Substitutions in a minibinder against an MmcQ/YjbR family protein

The target was an MmcQ/YjbR family DNA-binding protein from Actinomycetes.

Target sequence: MDAAAVHRLALGLPEAEEYEHGGLPAFRVRGKRFATMLDPETSTVNLMLGEAGIREAAAAWPEHCSEQWYAGRLSSAHVDFSDIEPGLLRELITDAWRNRAPAPLRHLLD

Starting binder sequence: DEEERDRERRRVFRLISDYIAEKLDELIRALADFAESPSEDSEADLREVIEDLFDFLYFLLNNPDEDISESEVRSYIIN

Folding the sequences together gives this model.
């Protein structure tokens, strides 16, 4: 998978839009960031999965997903998408979107 | 040198102002959602944005005697 695939998957979600966060390409839904492209050269995306989602992803796919801690708090999941199954990447990005989307919007993917 | 320090200060200012603008947009949206449909979920969304914004402001205030570094601000914002 490459960065273009991440862009397509993220922007395919309801009301998703691209913007800059900390000078990096990022994606948000109704103003809430759900993904950040950490390094376009190294195939890493940061996903805002919530604490349970972060732990589950890192436990289930440790070769691709790792927990990111900041100031003693579990903040996000880092995902290496260079050699990841496309279906898994799509699932993880969708889960990040669902975690950040407001309640009325979450049901659009049901 | 002095020129590089000035460039870093301008980059830091841009990072701070962009992040505040991002959080203010989230706040306006969360306020509108709560006003339109008061619920446990819309209240929680609003509280989260308020907490995020104040946490950032206190992060800035706790460095009053020195220029805060670009790397510290970027790390806060990205994480």

All structures and binding outcomes here were computed by a predictive model, not measured.

Design 1. R14K and R29Y changed helix 1 of the starting binder, where Arg14 had no lasting contact and Arg29 lay against target Arg30 and Gly31. Predicted binding improved, and this became the baseline. Tyr29 covered the same residues, Lys14 stayed free, and binder Asp25 and Glu26 gained salt bridges to target Arg28 and Lys32, respectively. Removing a positive charge beside this basic patch may have helped, though neither substitution was tested alone.

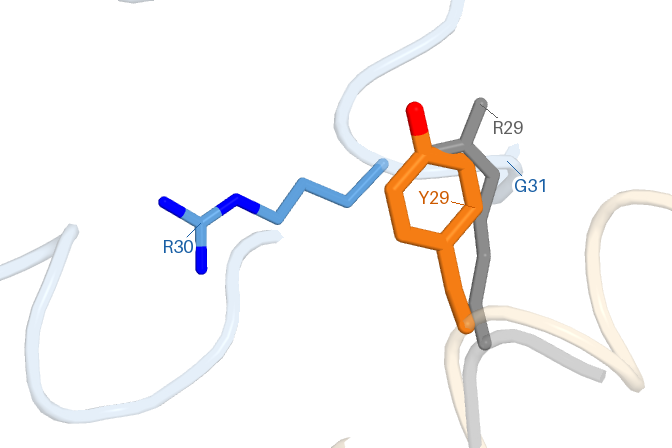
R29Y beside target Arg30 and Gly31, with the old side chain gray, the new one orange and target residues blue. Only one of the repeated predictions is pictured each time, with dashes for its possible hydrogen bonds; only those that persist from model to model count as bonds in the text.

Design 2. D33Y replaced a helix 1 residue that grazed target Pro102, and N79H replaced the terminal residue, which rested on target Tyr70. Computed binding went up, and both were carried into the new baseline. Tyr33 lay against target Pro102 and Pro104, while His79 kept the Tyr70 contact and added a backbone hydrogen bond to target Arg33. Aromatic rings stack well on prolines, but either substitution could have supplied the gain.

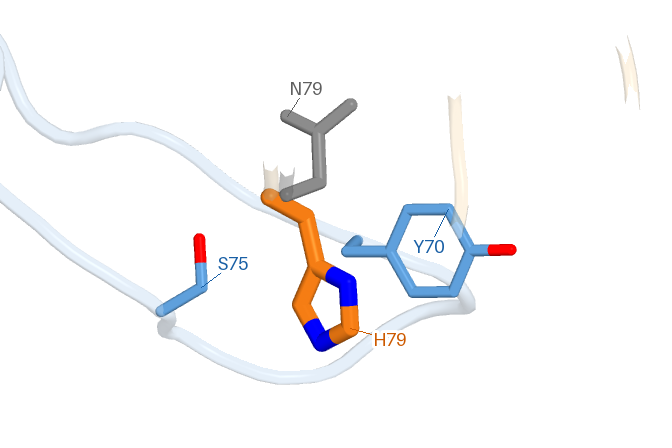
N79H with target Tyr70 and Ser75.

Design 3. D41E and D55M altered helix 2, where Asp41 touched target Ala103 and Asp55 had no regular partner. Predicted binding was unchanged, so the baseline stayed. Glu41 added a hydrogen bond to the Ala103 backbone and a salt bridge to target Arg106, perhaps merely replacing interactions with water.

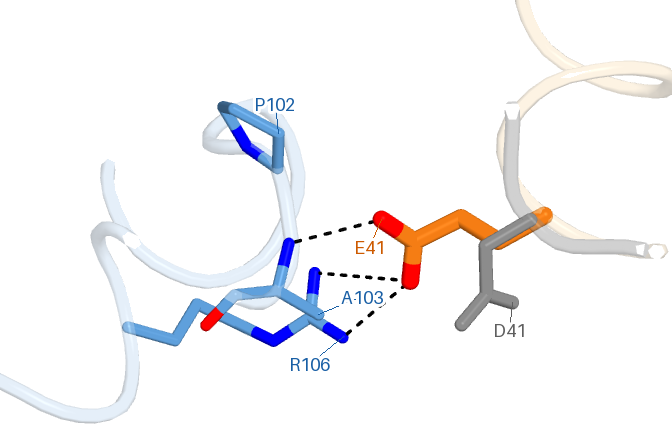
D41E with target Pro102, Ala103 and Arg106.

Design 4. E36A in helix 1 and Y58E in helix 2 replaced residues without persistent target contacts. The design scored level with the baseline and was not kept. Neither new residue engaged the target, which probably explained the tolerance.

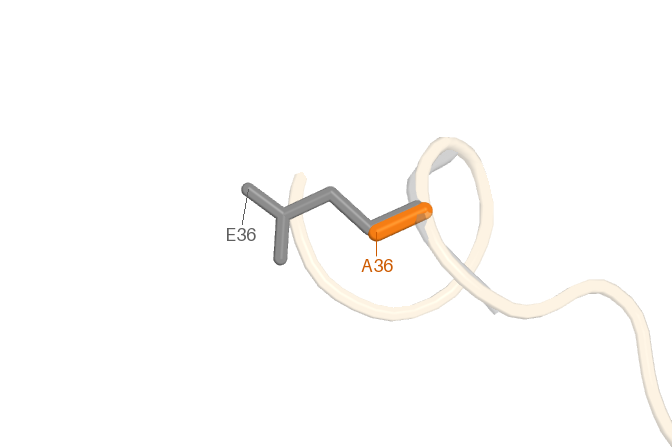
E36A, with no target residue near enough to draw.

Design 5. D25I and E26M removed two helix 1 acids: Asp25 paired with target Arg28, and Glu26 lay along target Gly31 and Lys32. Computed binding held steady, and the baseline stood. Ile25 only brushed the target, while Met26 kept both contacts and binder Asp41 gained a salt bridge to target Arg106. A long, flexible chain at 26 may have mattered more than its charge.

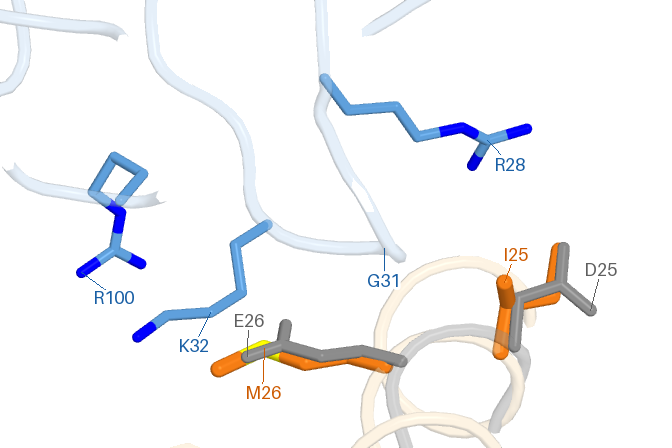
E26M and D25I with target Arg28, Gly31, Lys32 and Arg100.

Design 6. L15R and E26D changed helix 1 residues touching target Gly22 and target Gly31 and Lys32, respectively. Predicted binding was much weaker, and both were discarded. Arg15 hydrogen-bonded to the Gly22 backbone, but Asp26 only grazed target Arg28, and binder Glu22 lost its hydrogen bond to target Tyr19. Aspartate was probably too short to stand in for glutamate.

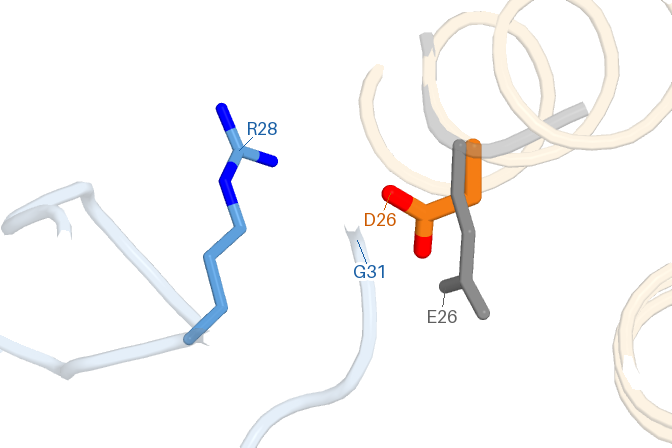
E26D near target Arg28 and Gly31, with the old binder overlaid on the new pose.

Design 7. E26A trimmed the side chain along target Gly31 and Lys32, and D45L replaced a helix 2 acid paired with Lys32. The design scored below the baseline and was dropped. Leu45 settled against Gly31 and Lys32 while Ala26 lost contact, suggesting that the new nonpolar packing could not make up for the two acidic side chains.

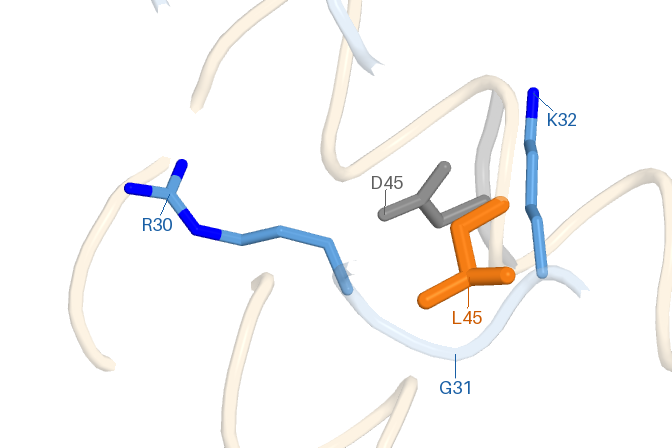
D45L near target Arg30, Gly31 and Lys32, with the old binder overlaid on the new pose.

Design 8. L15A shortened the leucine on target Gly22, and E48D shortened the helix 2 glutamate bridging target Lys32 and Arg100. Computed binding went down, leaving the baseline in place. Neither new residue held a target contact. Asp48 kept the charge, so lost reach at one or both positions was the likely cause.

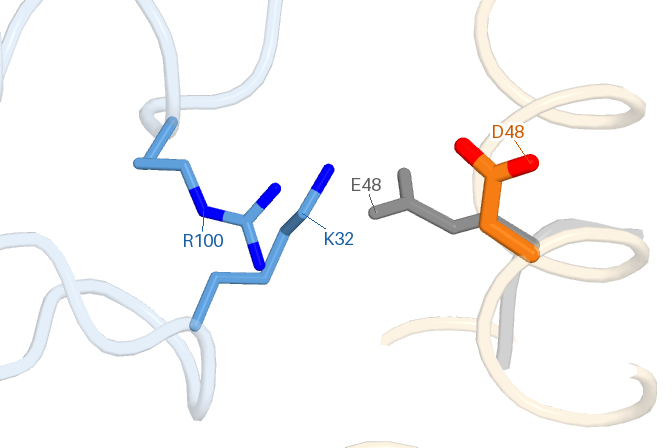
E48D with target Lys32 and Arg100.

Design 9. E26N and Y33Q put amides in place of the glutamate on target Gly31 and Lys32 and the tyrosine on target Pro102 and Pro104. The pair was predicted to impair binding severely and was set aside. Asn26 scarcely reached Gly31, and Gln33 left the prolines. Both probably offered too little surface for packing.

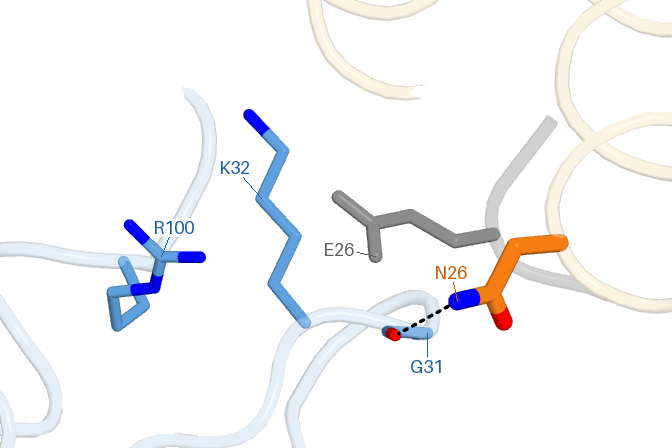
E26N with target Gly31, Lys32 and Arg100.

Design 10. E26V changed the residue along target Gly31 and Lys32, and Y76W enlarged a helix 3 ring resting on target Tyr70. Predicted binding was reduced, and neither was retained. Both new residues kept those partners, but binder Leu15, Asp25 and Ile78 lost contacts with target Gly22, Arg28 and Leu24, respectively. Branching or added bulk may have shifted the fit.

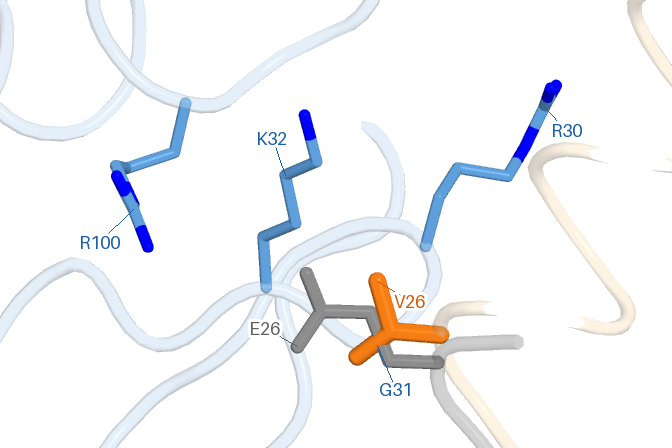
E26V with target Arg30, Gly31, Lys32 and Arg100.

Design 11. E22P replaced the helix 1 glutamate hydrogen-bonded to target Tyr19 and His21, and S75E replaced a helix 3 serine that skimmed target Tyr70. This design scored below the baseline and went no further. Glu75 leaned on Tyr70, and Pro22 touched target Tyr19 but made neither hydrogen bond. Losing those bonds, possibly with helix strain from proline, was a plausible cause.

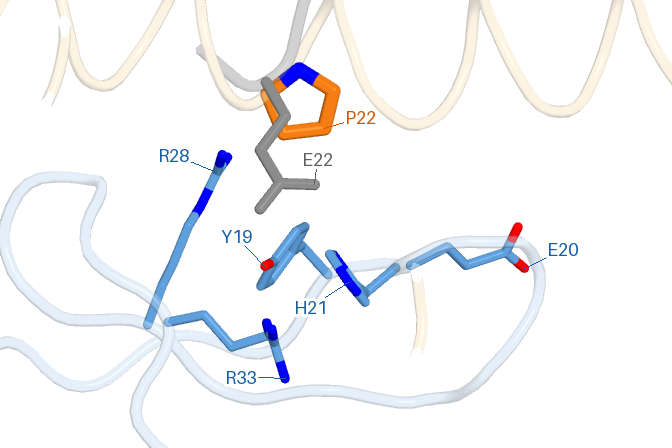
E22P with target Tyr19, His21 and nearby residues.

Design 12. E26F replaced the acid along target Gly31 and Lys32, and E48Q neutralized the one bridging target Lys32 and Arg100. Computed binding went down sharply, so the baseline remained. Phe26 kept its neighbors, but Gln48 disengaged and binder Tyr33 slipped off target Pro102. Together with design 8, this suggested that position 48 needed both charge and length, although neither design isolated it.

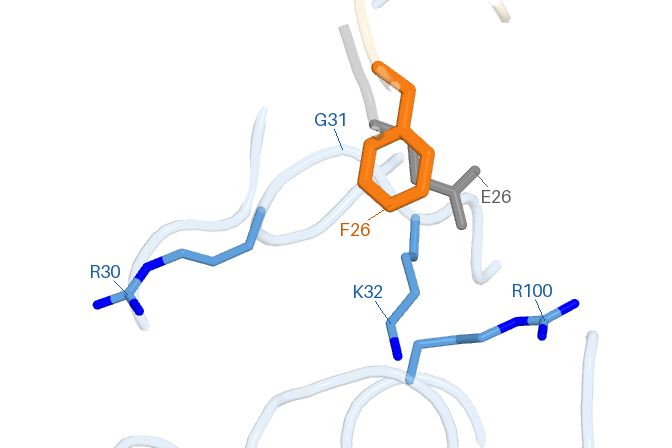
E26F with target Arg30, Gly31, Lys32 and Arg100.

Design 13. E22R reversed the charge facing target Tyr19 and His21, and E26D shortened the chain on target Gly31 and Lys32. Predicted binding was far weaker, and the design was dropped. The binder could not be placed reliably, so new contacts were unknown. Repulsion between Arg22 and nearby target arginines may have compounded the short reach of Asp26.

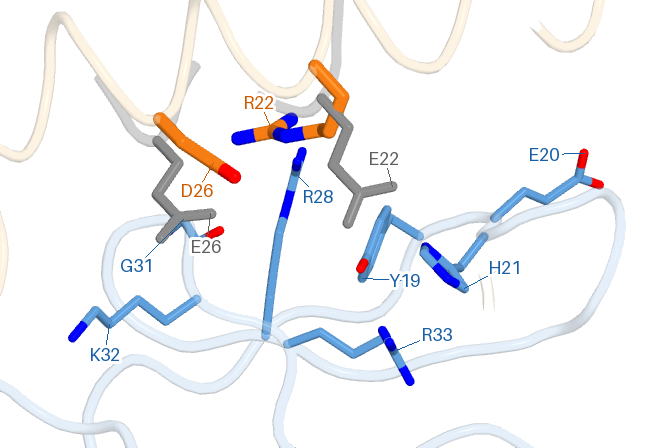
E22R and E26D overlaid on the earlier pose, near target Tyr19, His21, Gly31 and Lys32.

Design 14. E26F was paired with D45K; Glu26 had lain along target Gly31 and Lys32, and Asp45 had formed a salt bridge with that lysine. The design scored far below the baseline and was not kept. Phe26 preserved the packing, but binder Lys45 sat near target Arg106 and binder Lys23 near target Lys32. Repulsion between like charges probably contributed.

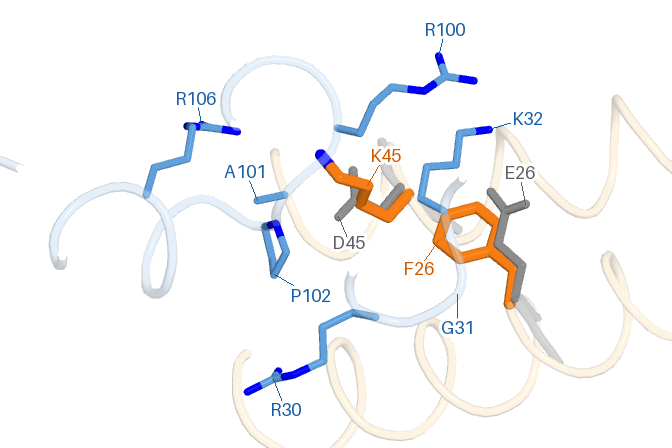
E26F and D45K with target Gly31, Lys32, Arg106 and their neighbors.

Design 15. Y33F removed the hydroxyl from the ring on target Pro102 and Pro104, and S75K lengthened the residue skimming target Tyr70. Predicted binding was about the same, and the baseline stayed. Phe33 covered both prolines and Lys75 rested on Tyr70, suggesting that the ring was the useful part of Tyr33.

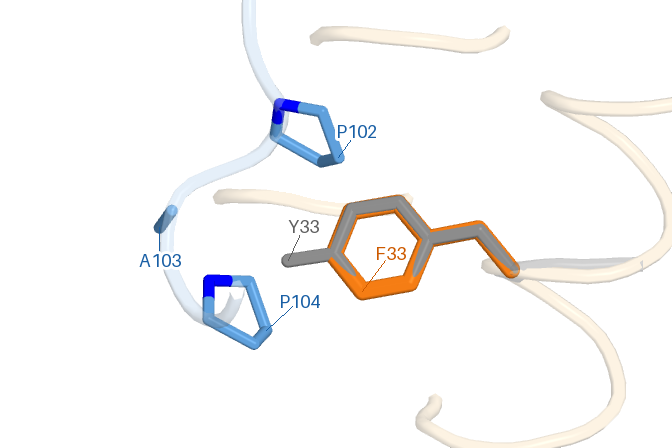
Y33F with target Pro102, Ala103 and Pro104.

Design 16. E22W replaced the hydrogen-bonding partner of target Tyr19 and His21, and D41S replaced the residue on target Ala103. The substitutions were predicted to impair binding greatly and were discarded. No dependable binding arrangement emerged. Tryptophan is bulky and cannot accept hydrogen bonds as glutamate does, a possible explanation, though Ser41 could also have contributed.

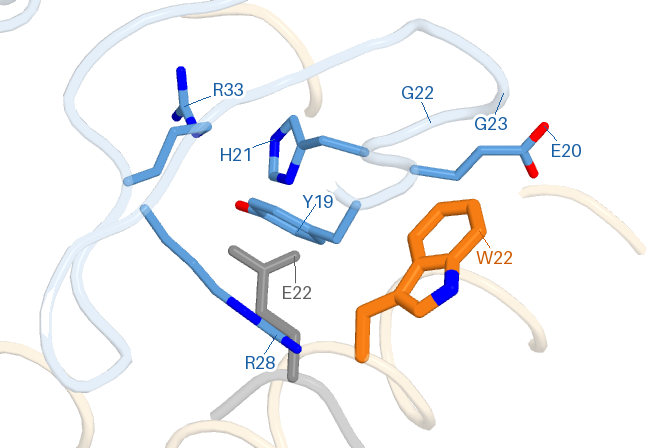
E22W with target Tyr19, His21 and surrounding residues.

Design 17. E22K and E26L replaced the glutamates contacting target Tyr19 and His21 and target Gly31 and Lys32, respectively. Computed binding went down steeply, and neither was carried forward. The modelled complex was too uncertain to assign contacts. As in design 13, a positive charge at 22 may have been unwelcome near the target's arginines.

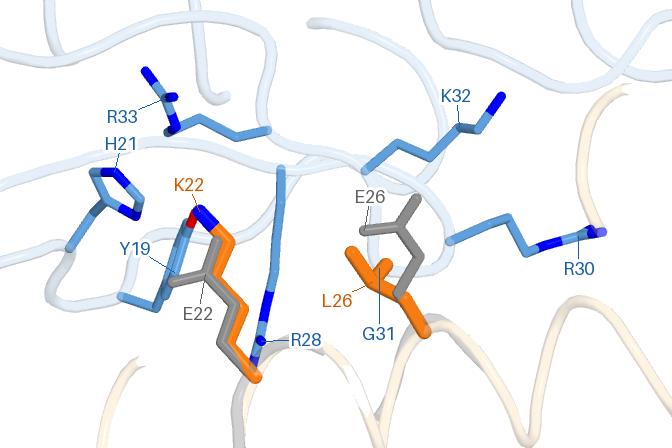
E22K and E26L overlaid on the earlier pose, near target Tyr19, His21, Gly31 and Lys32.

Design 18. Y29E replaced the ring on target Arg30 and Gly31, and E72Y changed a helix 3 residue with no lasting contact. Predicted binding was unchanged, as was the baseline. Glu29 still touched Arg30, and Tyr72 stayed free. This fitted the idea that design 1 owed more to losing arginine than to gaining a ring.

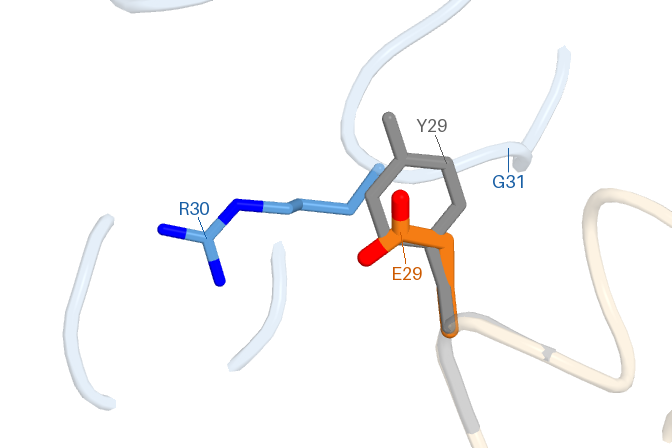
Y29E with target Arg30 and Gly31.

Design 19. E22D shortened the acid bonded to target Tyr19 and His21, and Y76R replaced the ring on target Tyr70. Predicted binding was weaker, and the pair was dropped. Asp22 touched target Tyr19 but made neither hydrogen bond, pairing with target Arg28 in place of binder Asp25. Arg76 hardly reached Tyr70, so either substitution could have been responsible.

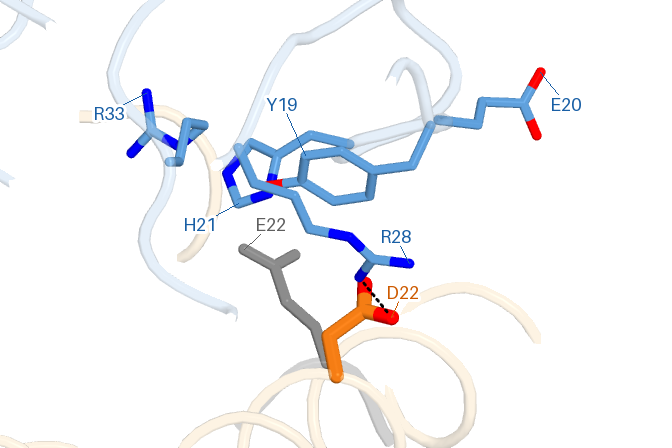
E22D with target Tyr19, His21 and Arg28.

The best overall was design 2, carrying R14K, R29Y, D33Y and N79H. It scored far above the starting binder, and its interface was predicted with confidence.

Final sequence: DEEERDRERRRVFKLISDYIAEKLDELIYALAYFAESPSEDSEADLREVIEDLFDFLYFLLNNPDEDISESEVRSYIIH

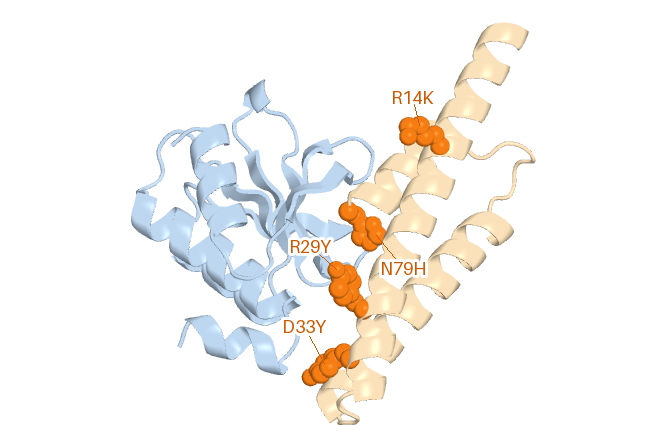
The final complex, with the target pale blue, the binder pale orange and side chains that differ from the start as orange spheres.

The predictions favored a binder that met the target's basic patch with acids and its prolines with a ring, although paired substitutions left each position's role an inference. They preferred glutamate at binder position 22 for hydrogen bonds to target Tyr19 and His21, glutamate at 48 to reach target Lys32 and Arg100, and aspartate at 45 beside Lys32. Position 26 suited a long, unbranched chain, glutamate or methionine, along target Gly31 and Lys32. Position 33 suited tyrosine or phenylalanine over target Pro102 and Pro104. Binder Leu15 on target Gly22, and binder Tyr76 and His79 on target Tyr70, also belonged to the favored interface, while position 29 accepted tyrosine or glutamate.

The predictions argued against positive charge at binder positions 22, 29 and 45, against shortening the glutamates at 22, 26 and 48, and against branched or aromatic residues at 26. Extra contacts from positions 41 and 75 brought no evident gain in computed binding.